# Antibody Fv variants against a phosphotyrosine protein phosphatase

Target, phosphotyrosine protein phosphatase from Flavobacteriia: MMSYNYLFICSANKDRSKTAEDYFSTQYPNLNFESAGTNKVICDQLGTNYITLKKIENAYKIFVMENKHRDAIQKTFGYQHYNKIIVLNIKDVYQYGSKDLIDVLEKNVQIDY

Starting Fv, numbered sequentially along each chain: VH: QVQLQESGPGLVAPSQSLSITCTVSGFSVSEYTVNWVRQPPGKGLEWLGMIRYNGNTNYNSALKSRLSISKDNSKSQVFLKMNSLHTDDTARYYCARGTSISIDYWGQGTTLTVSS VL: DIVLTQSPASLSASVGETVTITCRASGNVGKNMAWYQQKQGKSPQLLVYYVKNLEDGVPSRFSGSGSGTQYSLKINSLQPDDFGSYYCQHSLRFKMTFGGGTKLEIK

Structure prediction before any mutation:
């Protein structure tokens, strides 16, 4: 039985949050990882996942890259999820799958295993 | 610049233990993962294990019972220990820096010969 | 544990040719595939990581591709400096596995 859903959030779900989902899924294959973006226009243009209430509610923890992503979740879905939102403070300067991004994710993301 | 240098005994008898020291410079072992990889003469690469930036270790499942990796952050050193040596353990042993997905800087390696 | 099978085990080619080396995984490894070059008497060097990301300083004539269980390293316009051994490598559960290697020889 799968016990934990983790959700990674950035704006476009292109580089930071998508890298996090893919990386942690391979390193913790018995856990569930998802990702989404907070900017619907950009997500629609790129074909990436926009945040949904279902993803937010199903998450055990929500890792957001920056404060603005937490603010976007709270603006869209209210403040009832604040206790499971963790801000990583990972700037939008990385490409998908870069070594530096993966290194920062490993060091800042705490997985309960 | 990033450098890793292995130092080991060179020749060891069967059933004895191996200790190899990896001394690094140009990066901190509290910030990066260090891997151990060996290569028997004329053969391919075999991953032995890693010690991550936070001290967590992972080992090749086939060798786990004989391996121990540790480090000393203040000395910039990583240590490989291997027990119950066989002649099949004859190889060049590398320490190498990486992340959890790849290994980007390699030491020159040190040769271990296991012979009676 | 995931086993990586490289093919071919050895390959001869001429300067200027394009060659492809393949790596088959016994299970899905996602994007955790890297490629290394090892010249005779030297330490391995990272060429490609995360399937297709070139390590800094690696010529663009090298490229990686693949997904699931099938991966390839392609070398366009082969140069004399490219001969040596090539290894694929994956990472899963914080453990690494190398393929058996492909020896690339110049005709």
């Amino acid at each position: 039985m799968m016990s934990y859903n983790y959700l990674f959030i950035c704006s476009a779900n292109k580089d930071r949050s998508k890298t996090a989902e893919d990386y942690f899924s391979t390193q913790y294959p018995n856990l569930n990882f998802e990702s989404a973006g907070t900017n619907k226009v950009i997500c629609d243009q790129l074909g990436t996942n926009y945040i949904t209430l279902k993803k937010i509610e199903n998450a055990y923890k929500i890792f957001v890259m920056e404060n603005k992503h937490r603010d976007a979740i709270q603006k869209t879905f209210g403040y009832q999820h604040y206790n499971k939102i963790i801000v990583l403070n990972i700037k939008d300067v990385y490409q998908y799958g870069s070594k530096d991004l993966i290194d920062v994710l490993e060091k800042n993301v705490q997985i309960d295993y | 610049q990033v450098q890793l240098q292995e130092s080991g005994p060179g020749l060891v008898a069967p059933s004895q233990s191996l200790s190899i020291t990896c001394t690094v410079s140009g990066f901190s072992v509290s910030e990066y993962t260090v891997n151990w990889v060996r290569q028997p003469p004329g053969k391919g690469l075999e991953w032995l294990g890693m010690i991550r930036y936070n001290g967590n270790t992972n080992y090749n499942s086939a060798l786990k019972s004989r391996l121990s990796i540790s480090k000393d952050n203040s000395k910039s050193q990583v240590f490989l220990k291997m027990n119950s040596l066989h002649t099949d353990d004859t190889a060049r042993y590398y320490c190498a820096r990486g992340t959890s997905i790849s290994i980007d800087y390699w030491g020159q390696g040190t040769t271990l010969t296991v012979s009676s | 544990d995931i086993v990586l099978t490289q093919s071919p085990a050895s390959l001869s080619a001429s300067v200027g040719e394009t060659v492809t080396i393949t790596c088959r995984a016994s299970g899905n490894v996602g994007k955790n595939m890297a490629w290394y070059q090892q010249k005779q008497g030297k330490s391995p060097q990272l060429l490609v990581y995360y399937v297709k990301n070139l390590e800094d300083g690696v010529p663009s004539r090298f490229s990686g591709s693949g997904s699931g269980t099938q991966y390839s390293l392609k070398i366009n316009s082969l140069q004399p400096d490219d001969f040596g051994s090539y290894y694929c490598q994956h990472s899963l559960r914080f453990k690494m596995t190398f393929g058996g290697g492909t020896k690339l020889e110049i005709k």

All structures were computer models, and the effects on binding were predicted from them rather than measured.

## Variant 1

Heavy-chain S100T with light-chain K31F/F94G left predicted affinity about level. T100 kept the contact with target Y23, reached I102 and E106, and hydrogen-bonded to D103. Against this, F31 traded the hydrogen bond to target Y96 for packing on D22, G94 gave up target E106, and light-chain L92 left target T26. Gains and losses may have cancelled. The starting Fv remained the template.

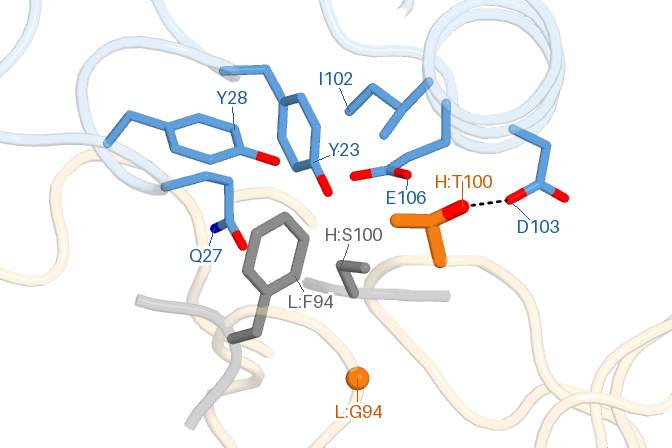
Heavy-chain S100T and light-chain F94G, with old side chains gray, new ones orange, and target residues, including Y23, D103 and E106, blue. The close-ups each come from a single predicted structure, whose polar contacts are dashed; the text follows the consensus of the predictions, so the two can differ.

## Variant 2

Heavy-chain S102D with light-chain Y50D/R93V was predicted to destabilize the complex severely. No reliable pose emerged, leaving only the old contacts as evidence. Y50 had covered target Y96, G97 and I102, a largely nonpolar patch that a short, charged aspartate would probably suit poorly. The template was kept.

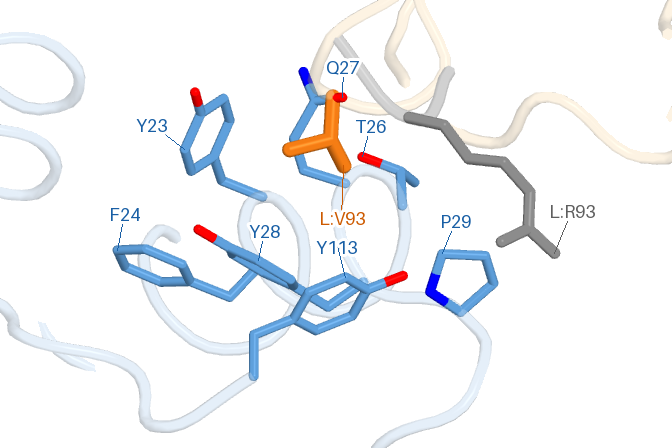
Light-chain R93V, overlaid on the template's pose, near target T26, Q27 and P29.

## Variant 3

With light-chain K31N/L92V, predicted affinity rose. N31 retained a hydrogen bond to target Y96 without the lysine's packing, while V92 only grazed target T26, against which leucine had rested. Asparagine may make that bond with less loss of flexibility, but the contacts did not clearly explain the gain. This variant became the template.

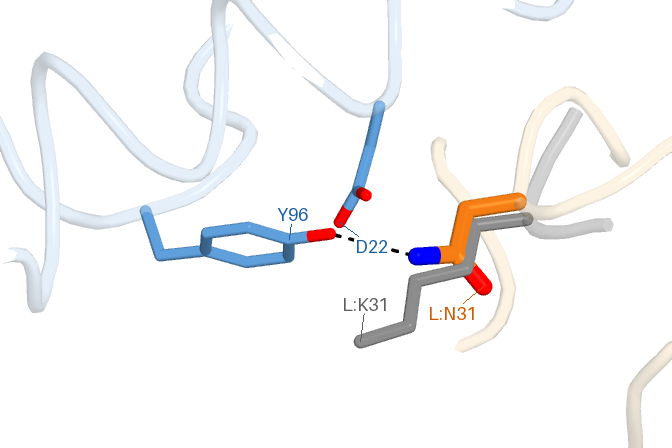
Light-chain K31N beside target D22 and Y96.

## Variant 4

Predicted affinity fell sharply with light-chain V92T/F94N, which was discarded. T92 stayed peripheral, but N94 lost the phenylalanine's packing on target Q27 and Y28 and its backbone hydrogen bond to Q27. Neighboring light-chain R93 also lost its bond to Q27, and heavy-chain S100 its bond to target E106. Since variant 1 had tolerated glycine at 94, this wider loosening may have mattered more than the missing ring.

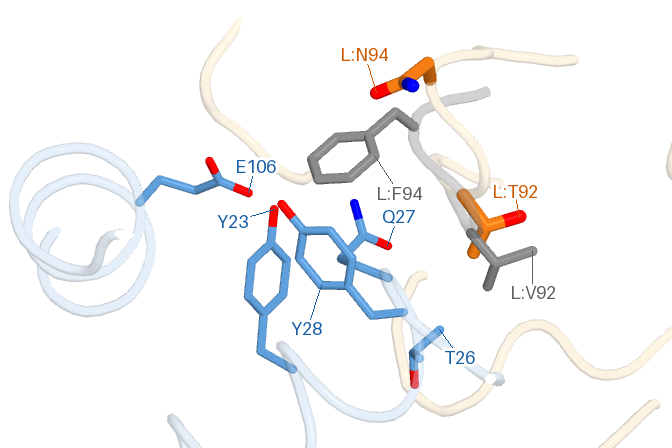
Light-chain V92T/F94N near target T26, Q27 and Y28.

## Variant 5

Heavy-chain Y53S with light-chain Y49Q was predicted to be very harmful. Serine no longer reached target E106 and K107, and Q49 exchanged packing on target S98 and K99 for a hydrogen bond to the G97 backbone. Polar contacts apparently could not replace the broad aromatic surfaces. Neither substitution was kept.

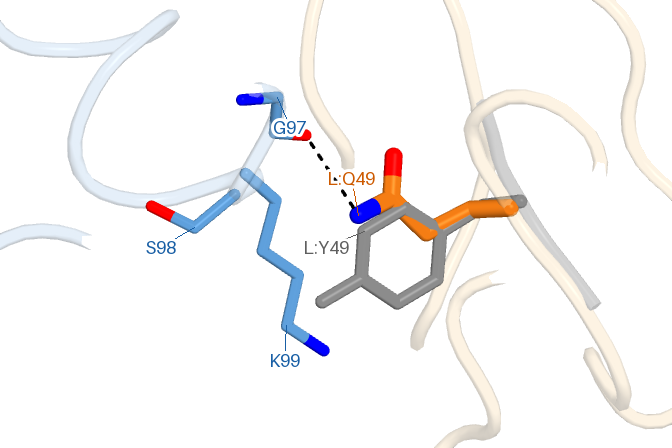
Light-chain Y49Q beside target G97, S98 and K99.

## Variant 6

Pairing heavy-chain S100F with light-chain N53E made predicted affinity fall steeply, and the template stood. The variant could not be placed with confidence. S100 had hydrogen-bonded to target E106, and N53 to the target G97 backbone. A bulky ring might have crowded the first site, and glutamate, unlike asparagine, has no side-chain hydrogen-bond donor for the second.

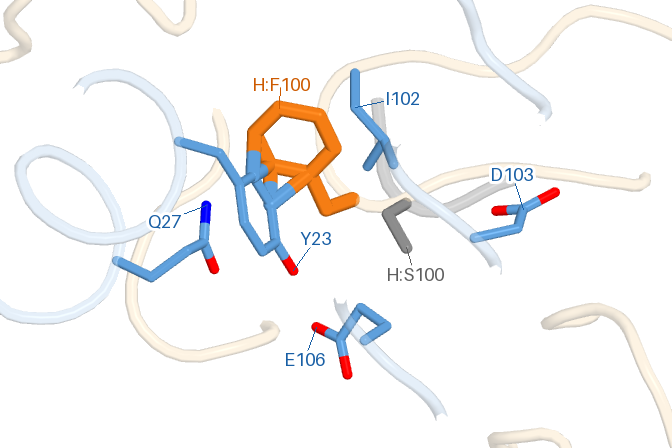
Heavy-chain S100F among target Y23, I102, D103 and E106.

## Variant 7

Heavy-chain R52S with light-chain Y50A was predicted to destabilize the complex greatly and was dropped. Its binding mode was unresolved. The substitutions removed both the arginine that formed a salt bridge with target E106 and the ring lying over target Y96, G97 and I102. Either loss could have been responsible.

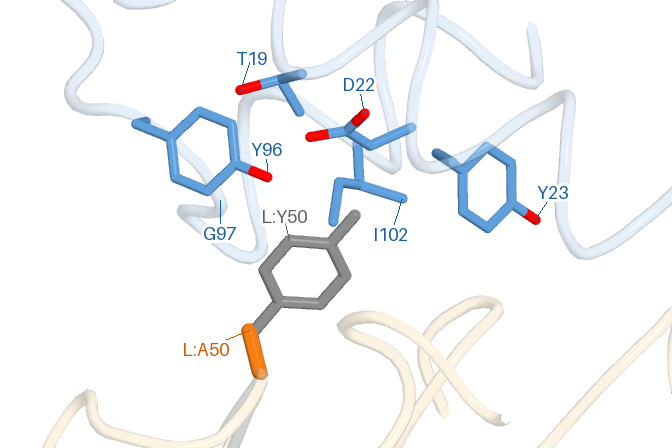
Light-chain Y50A, overlaid on the template's pose, near target Y96, G97 and I102.

## Variant 8

Light-chain V29I/V92I was predicted to be harmless but brought no gain. I29 skimmed target T26 just as valine had. I92 packed against T26, while light-chain N32 stopped doing so, suggesting that the extra bulk merely redistributed contact. The template was unchanged.

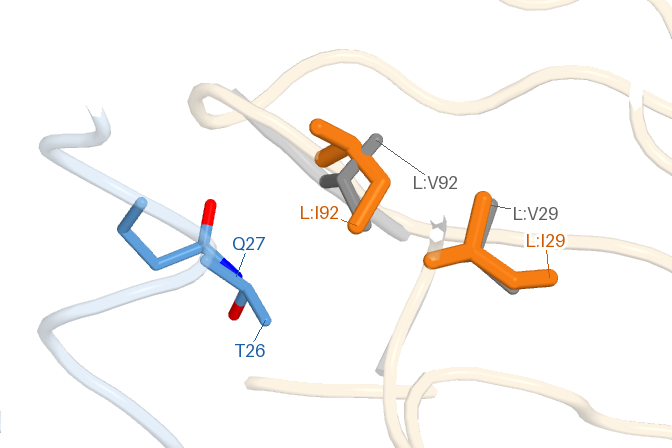
Light-chain V29I/V92I beside target T26 and Q27.

## Variant 9

Heavy-chain Y53W/T99L was predicted to stabilize the complex. T99 had made no lasting contact in the template, whereas leucine lay against target K99 and D103. W53 stayed on target K107 but no longer packed on E106. The larger side chains plausibly buried more of the carbon portions of these charged helix residues, although their effects could not be separated. Both entered the template.

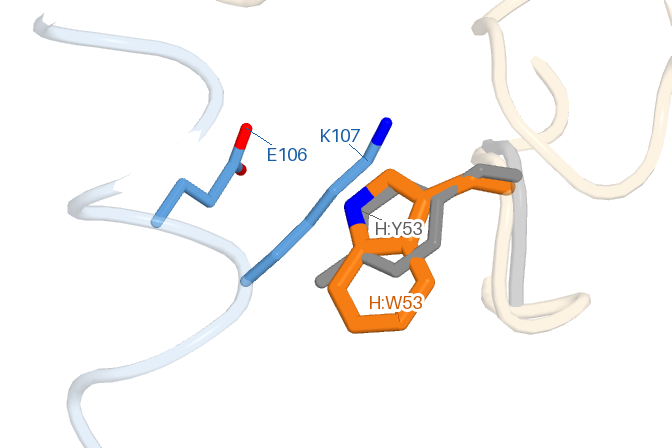
Heavy-chain Y53W beside target E106 and K107.

## Variant 10

A large fall in predicted affinity followed light-chain Y49G/N53I, and the pair was rejected. The model gave no dependable pose. Glycine removed the framework ring that had rested on target S98 and K99, and an isoleucine side chain could not reproduce the hydrogen bond to the target G97 backbone. Together they probably loosened the hold on this target loop.

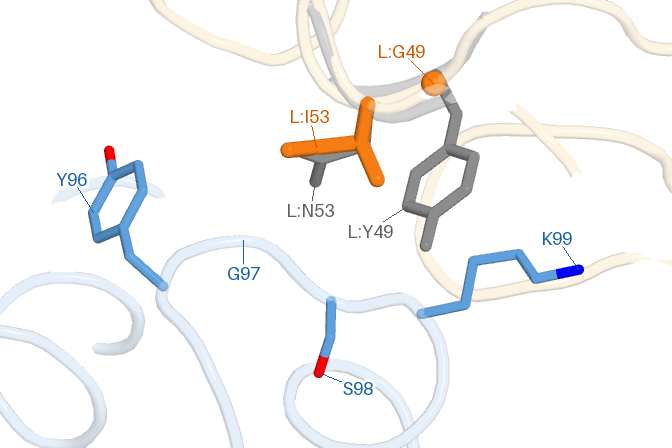
Light-chain Y49G/N53I, overlaid on the template's pose, near target G97, S98 and K99.

## Variant 11

Heavy-chain W53Y with light-chain S91H was predicted to be strongly harmful. Tyrosine still packed on target K107, and H91 kept the backbone hydrogen bond to target Q27. Heavy-chain S100 moved its hydrogen bond from target E106 to D103. These modest changes did not explain so large an effect. The template was retained.

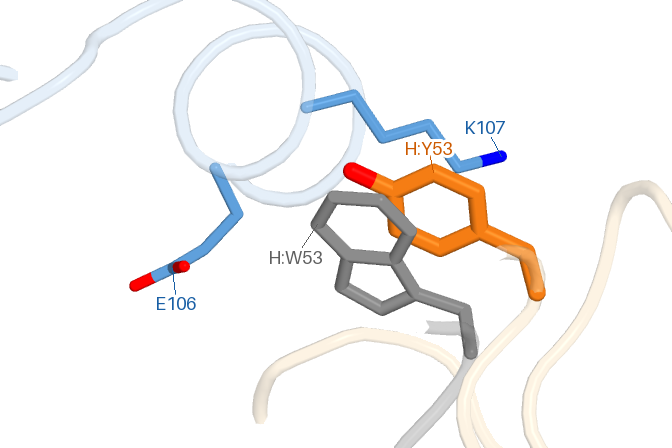
Heavy-chain W53Y beside target E106 and K107.

## Variant 12

Predicted affinity rose with heavy-chain Y32R and light-chain S91G, and both were carried forward. R32 sat near target K107, a like-charge pairing unlikely to help, and G91 preserved the backbone bond to target Q27. The benefit may have come from resettling of the heavy-chain CDR3 loop: L99 reached target I102, I101 reached target K99, and S100 hydrogen-bonded to target Q27 instead of E106.

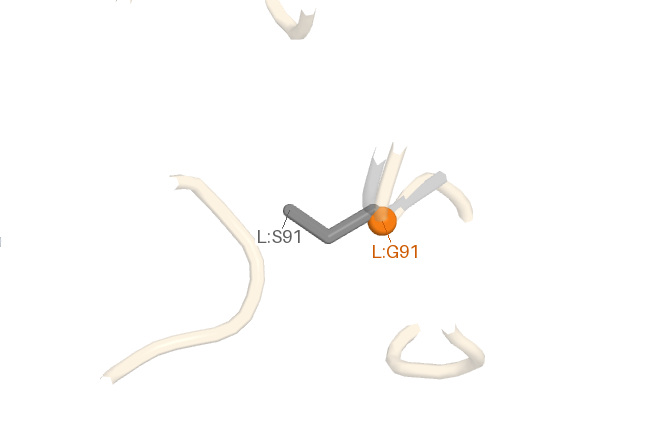
Light-chain S91G, with no target residue near enough to be drawn.

## Variant 13

Heavy-chain I101T with light-chain G91D/V92F was predicted to destabilize the complex markedly. T101 held target Y23 but lost K99 and I102. D91 hydrogen-bonded to target Q27, and F92 packed on target P29 instead of T26. Reduced nonpolar contact and the cost of partly burying an aspartate were both plausible causes. The variant was set aside.

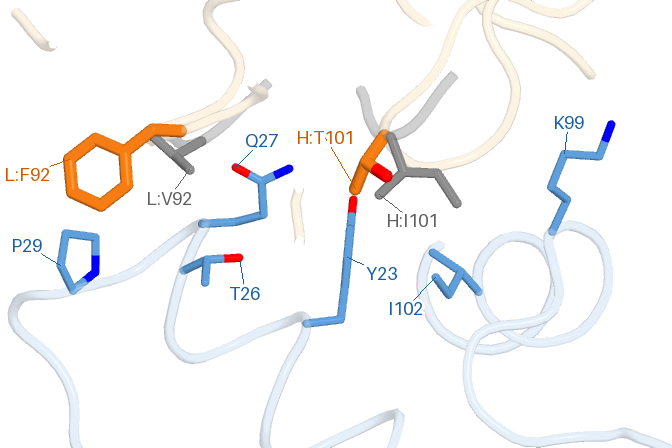
Heavy-chain I101T and light-chain V92F near target Y23, T26, P29 and I102.

## Variant 14

With heavy-chain I101L and light-chain N32Q/E55Q, predicted affinity fell far below that of the template, which was kept. L101 shifted from target K99 and I102 toward Q27, while Q32 exchanged a hydrogen bond to target Q27 for packing on Y23 and T26. Q55 reduced the salt bridge with target K99 to a hydrogen bond. Though conservative, these substitutions seemingly disturbed shape fit, charge pairing or both.

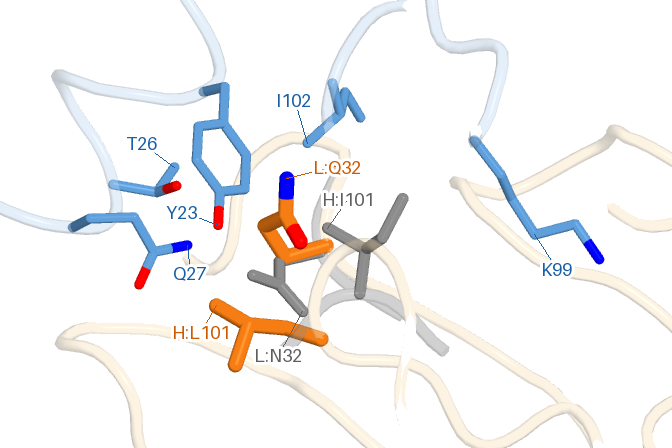
Heavy-chain I101L and light-chain N32Q near target Y23, T26, Q27 and K99.

## Variant 15

Light-chain G30N/N53L was predicted to be very harmful and was not adopted. N30 gained packing on target T26, but L53 lay against target G97 without the former hydrogen bond. Light-chain N31 and N32 also lost their bonds to target Y96 and Q27, respectively. New backbone bonds from light-chain R93 and F94 to Q27 apparently did not compensate.

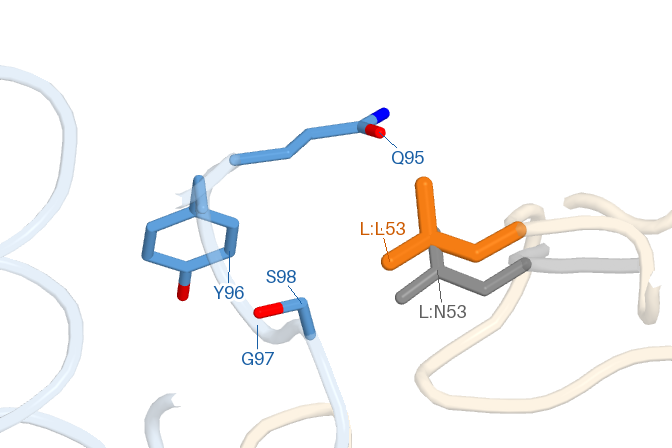
Light-chain N53L beside target Y96, G97 and S98.

## Variant 16

Heavy-chain S100P/S102L with light-chain R93Q was predicted to be helpful and became the template. P100 gave up hydrogen bonds to target Y23 and Q27 and packed on E106. L102 rested against target K99, which serine had scarcely reached, although heavy-chain I101 lost target K99 and I102. Q93 kept the arginine's backbone bond to target T26 and its packing on P29. A stiffer loop and new nonpolar contact may have contributed.

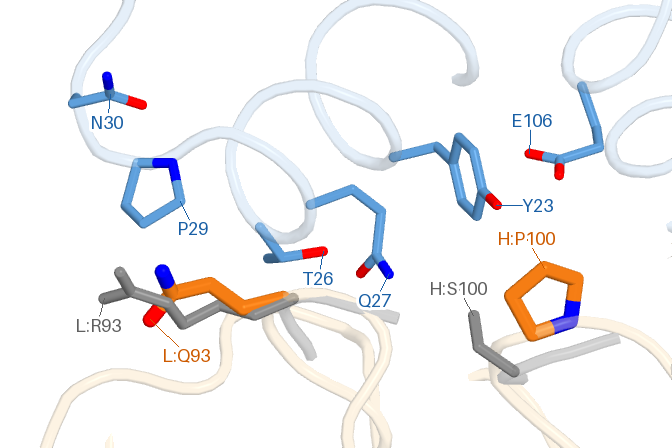
Light-chain R93Q and heavy-chain S100P near target T26, P29 and E106.

## Variant 17

Predicted affinity hardly moved with heavy-chain R32L and light-chain N53G, so the template stayed. Position 32 only brushed target D103 with either side chain. G53 lost the bond to the target G97 backbone, while heavy-chain E31 gained a salt bridge with target K107. The G97 bond thus seemed dispensable here, perhaps offset by the new charge pair.

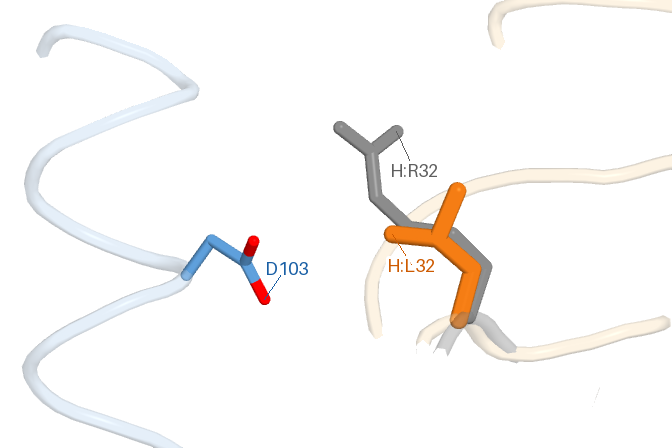
Heavy-chain R32L beside target D103.

## Variant 18

Heavy-chain L99Q/I101E with light-chain Y50V was predicted to destabilize the complex severely and was rejected. No trustworthy pose was obtained. L99 had packed on target K99, I102 and D103, and I101 on target Y23. Y50 had covered target Y96, G97 and I102 and bonded to the Y23 backbone. Polar or smaller replacements probably undid much of this packing.

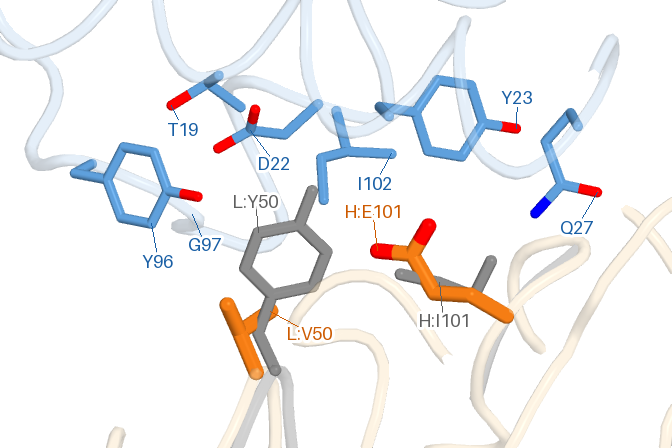
Light-chain Y50V and heavy-chain I101E near target Y23, Y96 and I102.

## Final design

Variant 16 was the best overall, with predicted affinity far above that of the starting Fv and a confidently modelled interface. It carried heavy-chain Y32R/Y53W/T99L/S100P/S102L and light-chain K31N/S91G/L92V/R93Q.

Final sequence: VH: QVQLQESGPGLVAPSQSLSITCTVSGFSVSERTVNWVRQPPGKGLEWLGMIRWNGNTNYNSALKSRLSISKDNSKSQVFLKMNSLHTDDTARYYCARGLPILIDYWGQGTTLTVSS VL: DIVLTQSPASLSASVGETVTITCRASGNVGNNMAWYQQKQGKSPQLLVYYVKNLEDGVPSRFSGSGSGTQYSLKINSLQPDDFGSYYCQHGVQFKMTFGGGTKLEIK

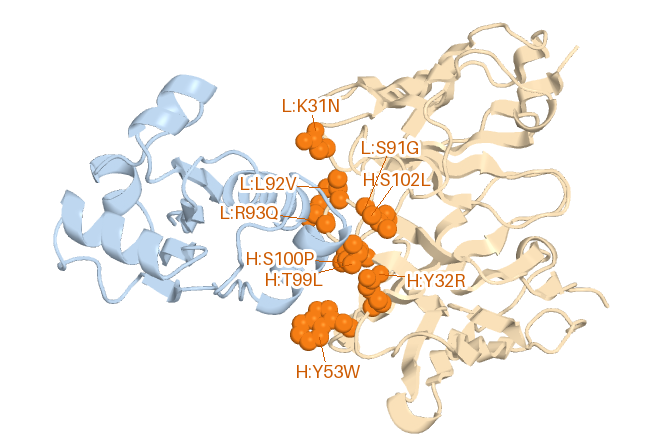
The whole final complex, with the target pale blue, the Fv pale orange and side chains differing from the start as orange spheres.

## What the predictions favored

Substitutions were always made in groups, so preferences at single positions were inferences. At the target's Y96–K99 stretch and nearby I102, the predictions favored aromatic light-chain Y49 and Y50, as every variant replacing either fared much worse. Target K99 was paired with acidic light-chain E55 and heavy-chain D104.

Along the target helix from K99 to K107, they favored nonpolar heavy-chain residues: leucine at 99 and 102, compact proline at 100 and a large aromatic at 53. Heavy-chain R52 supplied a positive charge for target E106, and heavy-chain I101 packed on target Y23.

Near target T26–P29, the light-chain CDR3 loop bonded through its backbone, with glycine favored at 91, a modest aliphatic residue at 92 and phenylalanine retained at 94. Light-chain asparagines at 31, 32 and 53 offered short hydrogen-bonding side chains, though glycine was tolerated at 53.

The predictions argued against combinations that shrank the rings at light-chain 49 and 50 or heavy-chain 53, replaced heavy-chain I101, or added bulk at light-chain 53 or 91. They also disfavored those placing phenylalanine at heavy-chain 100 or new acidic residues within the interface.